# Tuning a minibinder against a HEPN AbiU2-like protein

The starting design is a 74-residue minibinder that rests three helices against its target, a HEPN AbiU2-like domain-containing protein from Pseudomonadota. All structures and changes in binding described here are computed, not measured.

Target sequence: MTTLSFENRDMLYSLSWYMSARQTALRAALSFRTQLSVTDQMDMRLHYSGYFLNLVAATELFRETTSVQPSTFETQLYSRLVFDGFQDGEANYSYIRELRNAVVHRGLNITSALHIDGNFPMVLAEPKVQNQSRKKTFVAFDKYLLHIIEKCESVVGLVMLDCLNAAGIFEAAVDVEATAAEYRDAIKQSHAMPDFAKAMALATEFKPEWAEAAHGSAMTKLREALAPCNATKPSLS

Starting design: GLLVRELAGEIADEAEGVALYDRIKAKGDPPDESSDDFLQLWAQSLQALVQSGDTPADYNRYLWYLDGFLEVNA

Backbone model:
């Protein structure tokens, strides 16, 4: 049985965080109804922007990790992020990445154009984004931002799952002895734990089942985070 | 025993923490790990460890230890 390295554990925890945060952002983004206050408009912008910030950060994490082969994720992503009339997966990925860059670096308000559908503010996608040099232009692969999001949800997390499965990540075991040593060192170095709590904690045996339970919980949370988000456009009222 | 998950969100009051520790010590060495006092102090101690994280990576690591304890004792 292969054991999970600390580097892989830390990467998987960060990945789970980014992908979970995109789910939270999407659910919040879909909660708005007309009439929108100024505060509602600011919050809606925040949440739709947050979706792409977290999704793109998660995709970029695979470039910085040794958990999967360097090109495997990008190769699978580009082959699968394809849609009717938009068969260039690399261009489609570049659109969402450059959309995120425009939000972060150029202050783009991706929720500035709306179609009101009943009482739901249906955001129009930015039709084109450019890279920083302005030499390349990337076209939105749907008219509506929510449809772009739905298309991303049908692909991105599932590609990540496939890559992690192929790397044997979900079958890896936790190194209980190394985890216990790391835990004891963390307690000893803590500046926030009172001395009486440190004394009790260091006198107590680190239980193998704590490491195993944390690992199992983390793997469950990771699978849930990588699953397509079930958030949908609410019913019209 | 107590639902340890209900205890995990609280920072130990120092006076209450010392009182719990003194009760645990009075009952024996090693401590009874199934007692409500032990579980309460342990959960509060792990919460304090989480708060000692200096970097996001340390914070996430310490949170991982707390999550494991809560799962076993939920």
């Amino acid at each position: 049985m292969t054991t999970l390295s600390f580097e892989n554990r830390d990467m998987l925890y960060s990945l789970s965080w980014y992908m979970s945060a995109r789910q939270t952002a999407l659910r919040a983004a879909l909660s708005f109804r007309t009439q929108l206050s100024v505060t509602d408009q600011m919050d809606m912008r925040l949440h739709y922007s947050g979706y792409f910030l977290n999704l793109v950060a998660a995709t970029e994490l695979f470039r910085e990790t040794t958990s999967v082969q360097p090109s495997t994720f990008e190769t699978q992503l580009y082959s699968r992020l394809v849609f009717d009339g938009f068969q260039d997966g690399e261009a489609n990925y570049s659109y969402i990445r450059e959309l995120r860059n425009a939000v972060v670096h150029r202050g783009l308000n991706i929720t500035s154009a709306l179609h009101i559908d009943g009482n739901f503010p249906m955001v129009l996608a930015e039709p084109k984004v450019q890279n920083q040099s302005r030499k390349k232009t990337f076209v939105a692969f749907d008219k509506y931002l929510l449809h772009i999001i739905e298309k991303c949800e049908s692909v991105v997390g599932l590609v990540m799952l496939d890559c992690l499965n192929a790397a044997g990540i979900f079958e890896a075991a936790v190194d209980v002895e190394a985890t216990a040593a790391e835990y004891r060192d963390a307690i000893k170095q803590s500046h926030a734990m009172p001395d009486f709590a440190k004394a009790m904690a260091l006198a107590t045996e680190f239980k193998p089942e704590w490491a195993e339970a944390a690992h199992g919980s983390a793997m469950t949370k990771l699978r849930e985070a990588l699953a397509p988000c079930n958030a949908t456009k609410p019913s019209l009222s | 025993g107590l639902l340890v998950r209900e205890l995990a969100g609280e920072i130990a009051d120092e006076a209450e923490g010392v009182a719990l520790y003194d009760r645990i010590k009075a009952k024996g060495d090693p401590p009874d790990e199934s007692s409500d006092d032990f579980l309460q102090l342990w959960a509060q101690s792990l919460q304090a460890l989480v708060q000692s994280g200096d970097t996001p990576a340390d914070y996430n690591r310490y949170l991982w230890y707390l999550d494991g304890f809560l799962e076993v004792n939920a």

Binder helices 1 and 2 cover a largely hydrophobic stretch of the target that includes M193, F196 and M200. Helix 3 lies across the target's Y13, Y183, W210 and A214. Polar links add to this packing: binder E33 forms a salt bridge with target K207, and binder S52 and D54 hydrogen bond to the target loop carrying S190 and H191. Each variant is made from the best design so far and compared with it.

Variant 1. What is the expected effect of Y62R on binding? In helix 3 of the binder, Y62 rests against target A186. Result: it is expected to diminish binding. The variant cannot be placed reliably on the target, so its contacts are unknown. A charged arginine is probably a poor substitute for an aromatic ring over alanine's nonpolar methyl group.

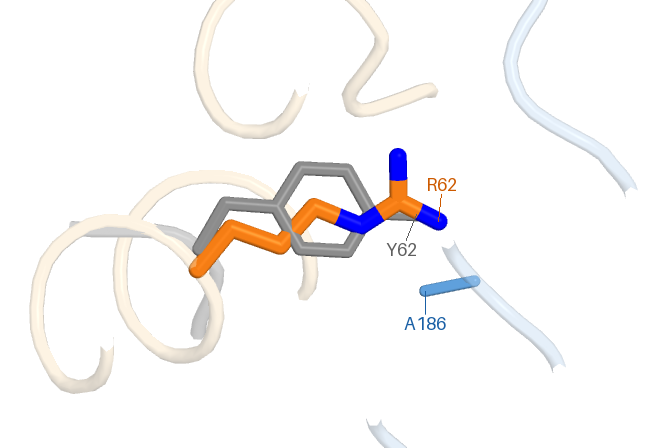
Y62R beside target A186, with the old side chain in gray, the new one in orange and the target in blue. The close-ups each come from a single predicted structure, whose polar contacts are dashed; the text goes by what most predictions agree on, which may be fewer bonds.

Variant 2. Is Y21H predicted to bind less well than the starting design? The binder's Y21, in helix 1, lies against target F196 and M200. Result: yes, it is predicted to bind less well. Its position on the target is uncertain, but the smaller, more polar histidine plausibly covers these greasy side chains less effectively.

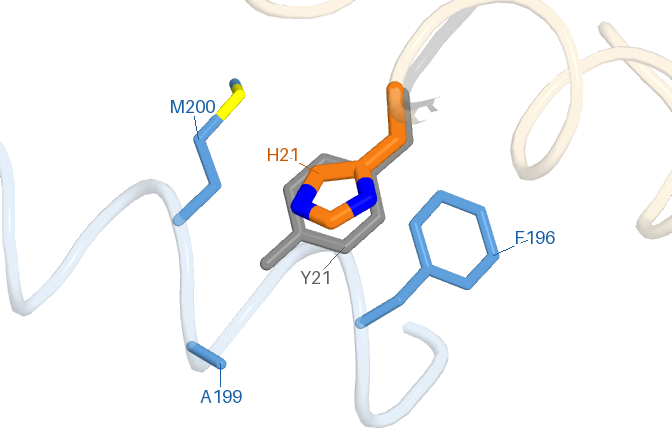
Y21H with target F196, A199 and M200.

Variant 3. Does L46V gain or lose predicted affinity? L46 reaches from binder helix 2 to the ring of target Y183. Result: it loses predicted affinity. No dependable bound arrangement emerges. Valine is still hydrophobic, but it is shorter and its branching suits a helix less well, either of which could explain the loss.

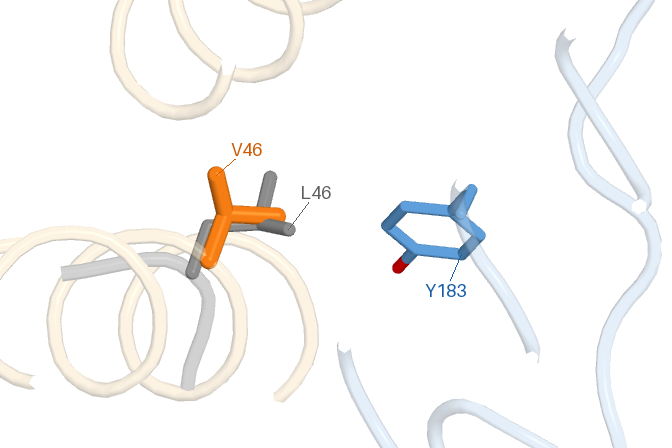
L46V next to target Y183.

Variant 4. How is S45F/D54Y/Y65N expected to affect binding? Binder S45 only grazes target M193, A197 and M200, while D54 hydrogen bonds to target H191. Binder Y65 lies against target E182 and Y183, hydrogen bonding to the former and to the backbone of the latter. Result: binding is expected to weaken. The modelled complex is too uncertain to read. Crowding at position 45, lost hydrogen bonds and the missing ring at 65 are all possible causes that this variant cannot separate.

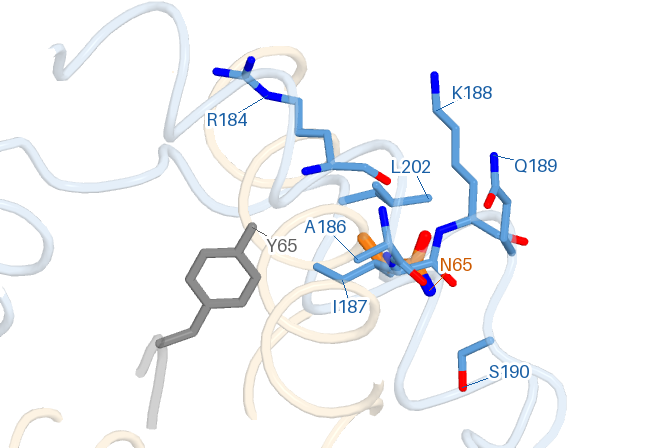
Y65N, with the variant laid onto the earlier design's pose, and target residues including R184, A186, I187 and S190.

Variant 5. Would G68D be expected to make a weaker binder? G68, in binder helix 3, makes only light contact with target W210, A213 and A214. Result: yes, weaker binding is predicted. There is no trustworthy placement to inspect. Glycine probably lets the helix approach closely, whereas aspartate would push both bulk and charge against a nonpolar surface.

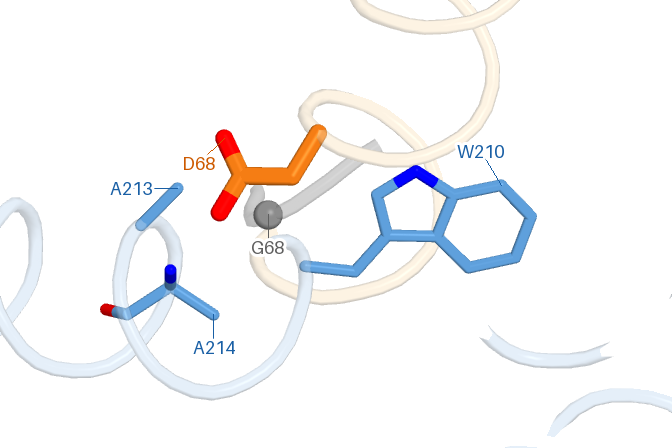
G68D facing target W210, A213 and A214.

Variant 6. Does Y21R raise or lower computed affinity? This again replaces the binder tyrosine that covers target F196 and M200. Result: computed affinity falls. As with histidine, the binding geometry is unresolved. Together, the two substitutions suggest that this patch prefers a large, uncharged ring to a more polar side chain.

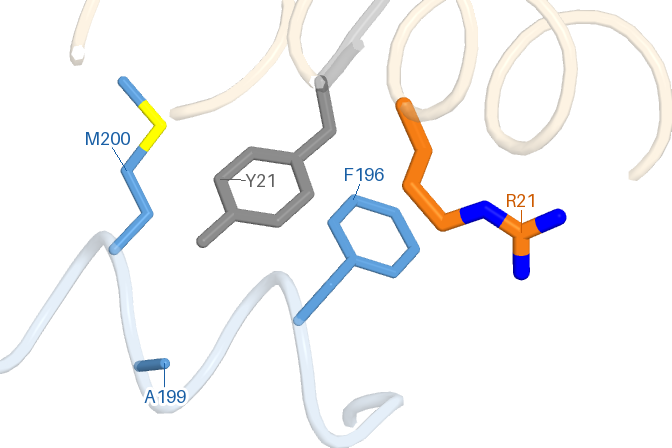
Y21R with target F196, A199 and M200.

Variant 7. What is L49K expected to do to binding? L49, in binder helix 2, nestles among target A186, I187 and M193. Result: it is expected to diminish binding. The prediction does not settle on a clear complex. Burying lysine's charge among these nonpolar residues would likely be costly, and the starting design remains the best so far.

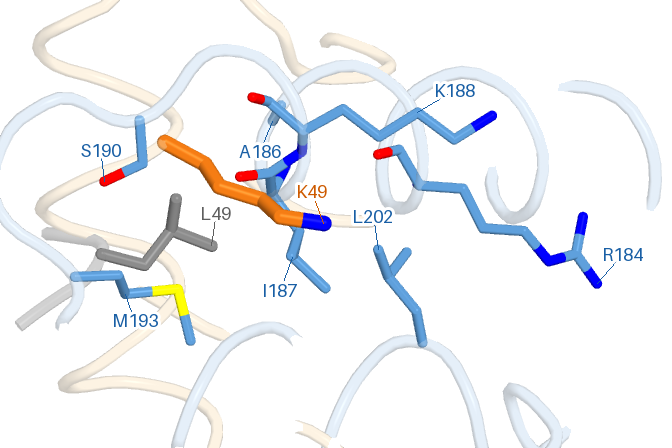
L49K, with the variant laid onto the earlier design's pose, and target residues including A186, I187 and M193.

Variant 8. Is W42M predicted to bind less well than the best design so far? W42, in binder helix 2, presses against target Y183, M200, A201, T204 and W210. Result: no, it is predicted to bind far better, and W42M is carried forward. Methionine retains the contacts with A201, T204 and W210. Elsewhere, binder Y21, I24 and S45 gain packing against target A199, M200 and A197, respectively, though binder S52 loses its packing with target S190. A slimmer, flexible side chain may let helices 1 and 2 settle closer than the rigid tryptophan allows.

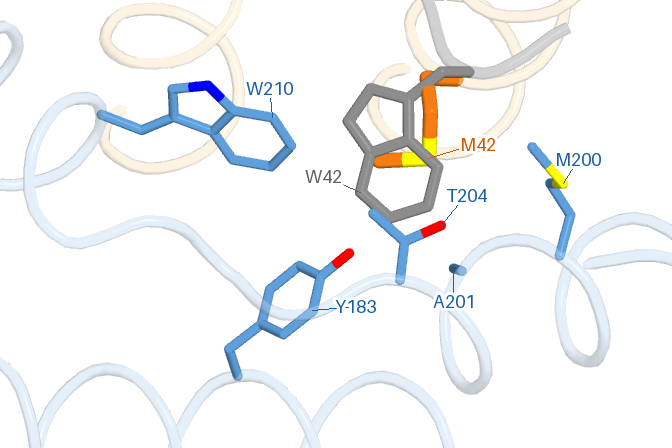
W42M among target Y183, M200, A201, T204 and W210.

Variant 9. Does G68A gain or lose modelled affinity? With no side chain, binder G68 just brushes target W210, A213 and A214. Result: it is predicted to lose affinity. Alanine sits snugly against those same residues, while binder W64 loses touch with target V174 and F206, among other shifts. Since aspartate also fares worse here, even a methyl group may be enough to nudge helix 3 out of its preferred position.

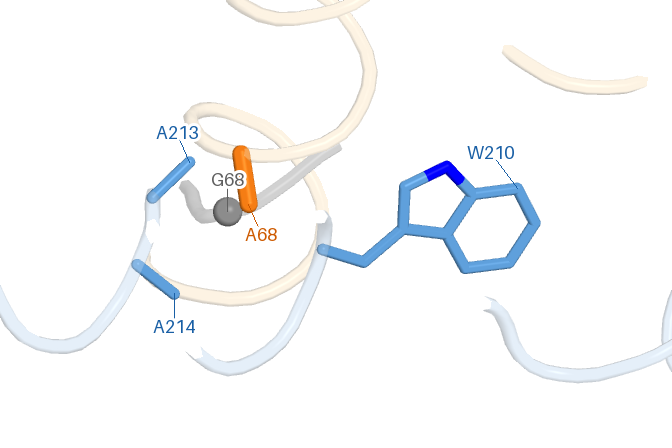
G68A facing target W210, A213 and A214.

Variant 10. What is the expected effect of W64A? The binder's W64, in helix 3, spreads across target R9, V174, T179, F206, A211, A214 and H215. Result: it is expected to enhance binding, and W64A is kept. Alanine touches only A214, and binder Y65 loses its hold on target E182. In exchange, binder P56 meets target W17, and binder S52 gains packing with target S190 and a hydrogen bond to the backbone of A192. The tryptophan may have been propping the surfaces apart: a side chain can touch a great deal and still fit poorly.

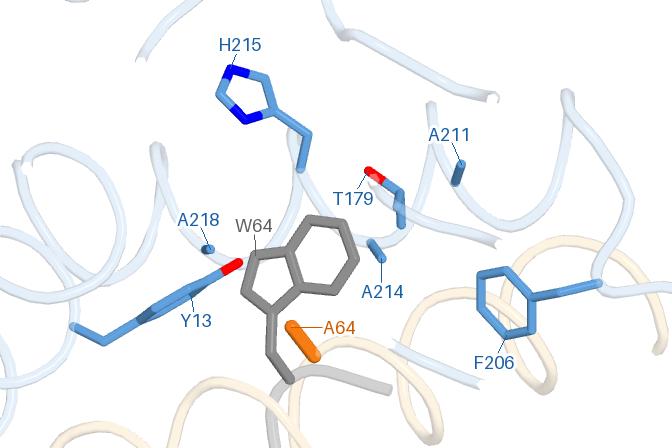
W64A with target residues including T179, F206, A211, A214 and H215.

Variant 11. Would S52L be expected to weaken binding? S52, in binder helix 2, sits against target S190 and hydrogen bonds to it and to the backbone of A192. Result: yes, the variant is predicted to bind less well. Leucine contacts target A192 and M193, but its side chain cannot form hydrogen bonds, and the bond from binder D54 to target H191 disappears too. This target loop seems to need a small polar partner.

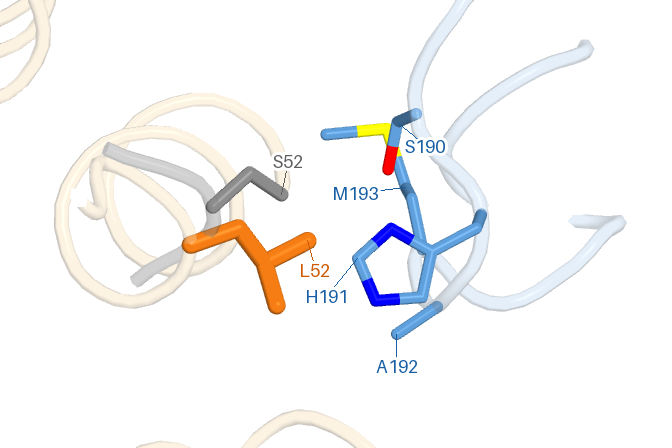
S52L beside target S190, H191, A192 and M193.

Variant 12. Does predicted affinity rise or fall with F38R? F38, in binder helix 2, lies on target M200 and T204. Result: predicted affinity falls. Arginine still touches M200 and adds a hydrogen bond to T204. However, despite some gains elsewhere, binder I24, L46 and A48 lose their packing against the target. The new bond probably does not repay the cost of putting a charge beside this hydrophobic patch.

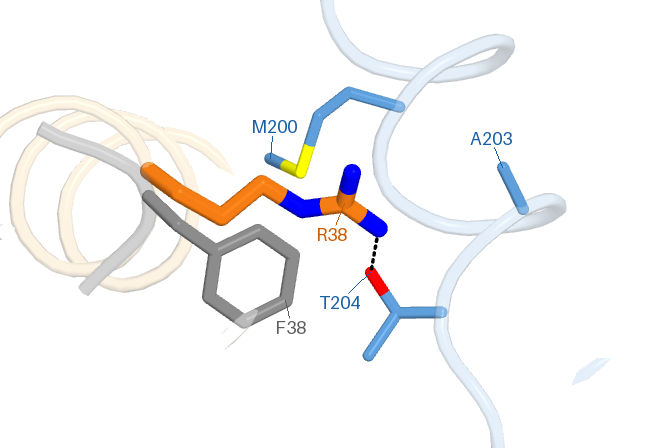
F38R with target M200, A203 and T204.

Variant 13. How is D67E expected to affect binding? D67, in binder helix 3, hydrogen bonds to target S217 and forms a salt bridge with K221. Result: it is expected to have essentially no effect, so D67 stays. Glutamate makes the same interactions, suggesting that this site can accommodate an acidic side chain of either length.

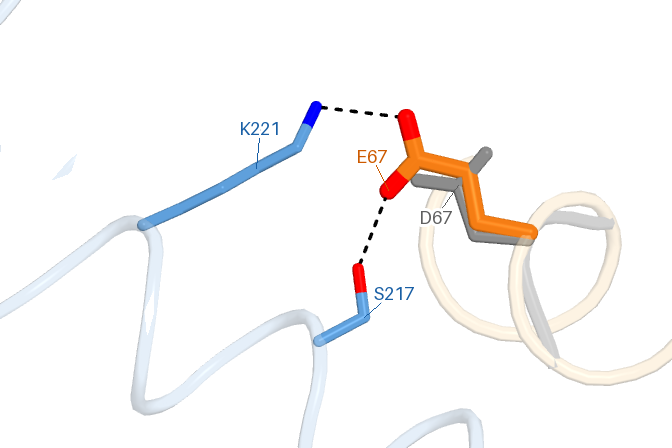
D67E with target S217 and K221.

Variant 14. Is A57L/N60I/Y65L predicted to bind less well than the best design so far? In binder helix 3, A57 touches target D10, and N60 rests on target Y13 and hydrogen bonds to its backbone. Binder Y65 contacts target Y183 and F206 and bonds to the Y183 backbone. Result: yes, it is predicted to bind far less well. Binder L57 now also reaches target Y13, I60 reaches target W17, and L65 keeps the tyrosine's packing partners. Yet those backbone hydrogen bonds vanish, as does the one from binder S52 to target A192. Lost polar anchors or the missing ring may be responsible, but no single substitution can be blamed.

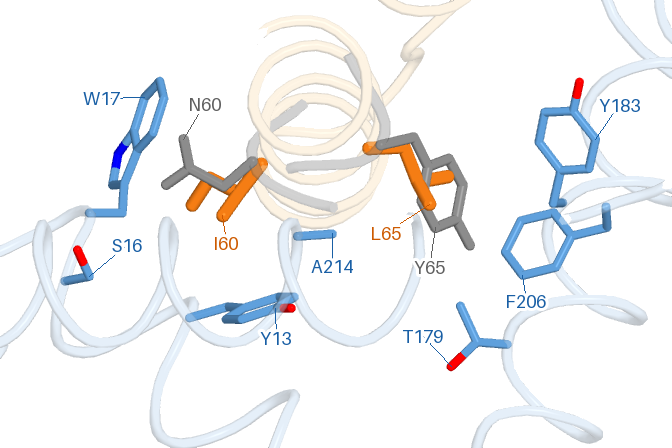
Y65L and N60I with target residues including Y13, W17, Y183 and F206.

Variant 15. Does G17M/V18R/Y65F gain or lose computed affinity? In binder helix 1, G17 skims target F196 and V18 leans on it. Binder Y65 meets target Y183 and F206, with a hydrogen bond to the Y183 backbone. Result: it gains predicted affinity, and all three substitutions are carried forward. Binder M17 covers target P194 and F196, R18 maintains contact with F196, and F65 lies against target T179, E182 and Y183. Binder E14 also reaches target P194, although binder L41 loses contact with F196 and M200. Wider coverage by helix 1 and a ring that no longer has a hydroxyl to satisfy could both help, but their contributions cannot be separated.

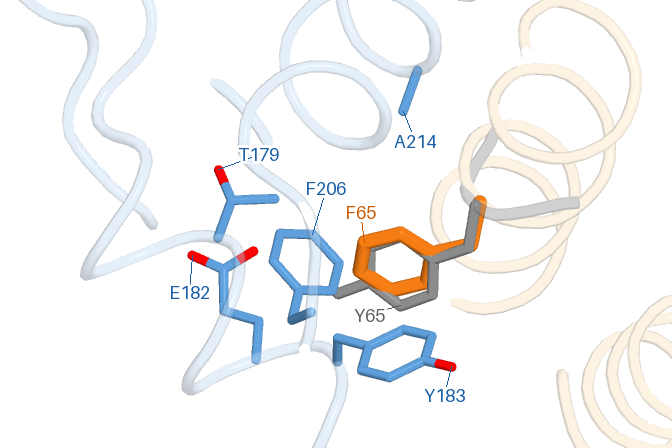
Y65F among target T179, E182, Y183, F206 and A214.

Variant 16. What is the expected effect of Q51L? Q51, in binder helix 2, makes only glancing contact with target H191 and A192. Result: binding is expected to stay about the same, and Q51 is retained. Leucine is just as peripheral, which probably explains the indifference, even though binder L49 loses its contact with target I187.

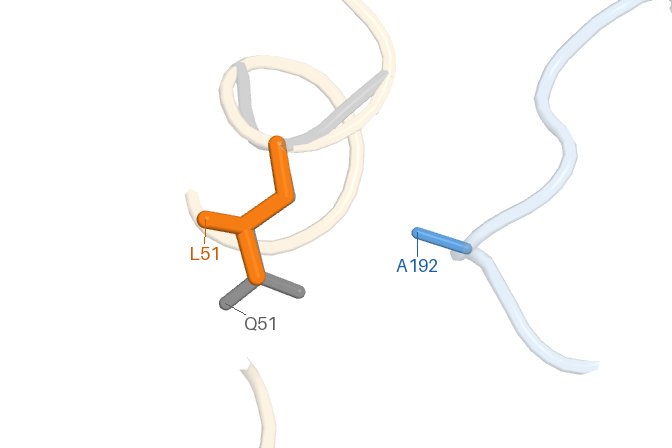
Q51L near target A192.

The best design overall comes from variant 15. It carries G17M/V18R/W42M/W64A/Y65F and is predicted to bind far better than the starting design, with a confidently modelled interface.

Final design: GLLVRELAGEIADEAEMRALYDRIKAKGDPPDESSDDFLQLMAQSLQALVQSGDTPADYNRYLAFLDGFLEVNA

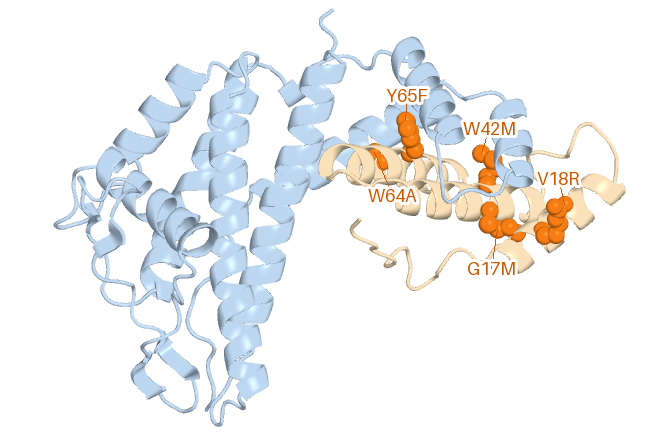
The whole final complex, with the target in pale blue, the binder in pale orange and the side chains that differ from the start as orange spheres.

What does this target want from a binder? The predictions favor hydrophobic coverage with carefully sized side chains. Aromatic rings at binder positions 21 and 38 suit the patch around target M200, while leucines at 46 and 49 and tyrosine at 62 cover target Y183, A186, I187 and M193. More bulk is not always useful: near target W210 and A214, methionine at binder position 42 and alanine at 64 are both favored over tryptophan, and glycine is preferred at 68. Binder M17, R18 and F65 are favored as a set.

For polar contacts, the predictions favor a small hydrogen-bonding residue at binder position 52, facing the target's S190 loop. Binder D54 and N60 also supply hydrogen bonds, though neither is tested alone, and position 67 accepts either acidic residue. The changes to avoid, on these predictions, are charges at binder positions 21, 38, 49, 62 and 68, smaller side chains at 21 and 46, and added bulk at 52 and 68.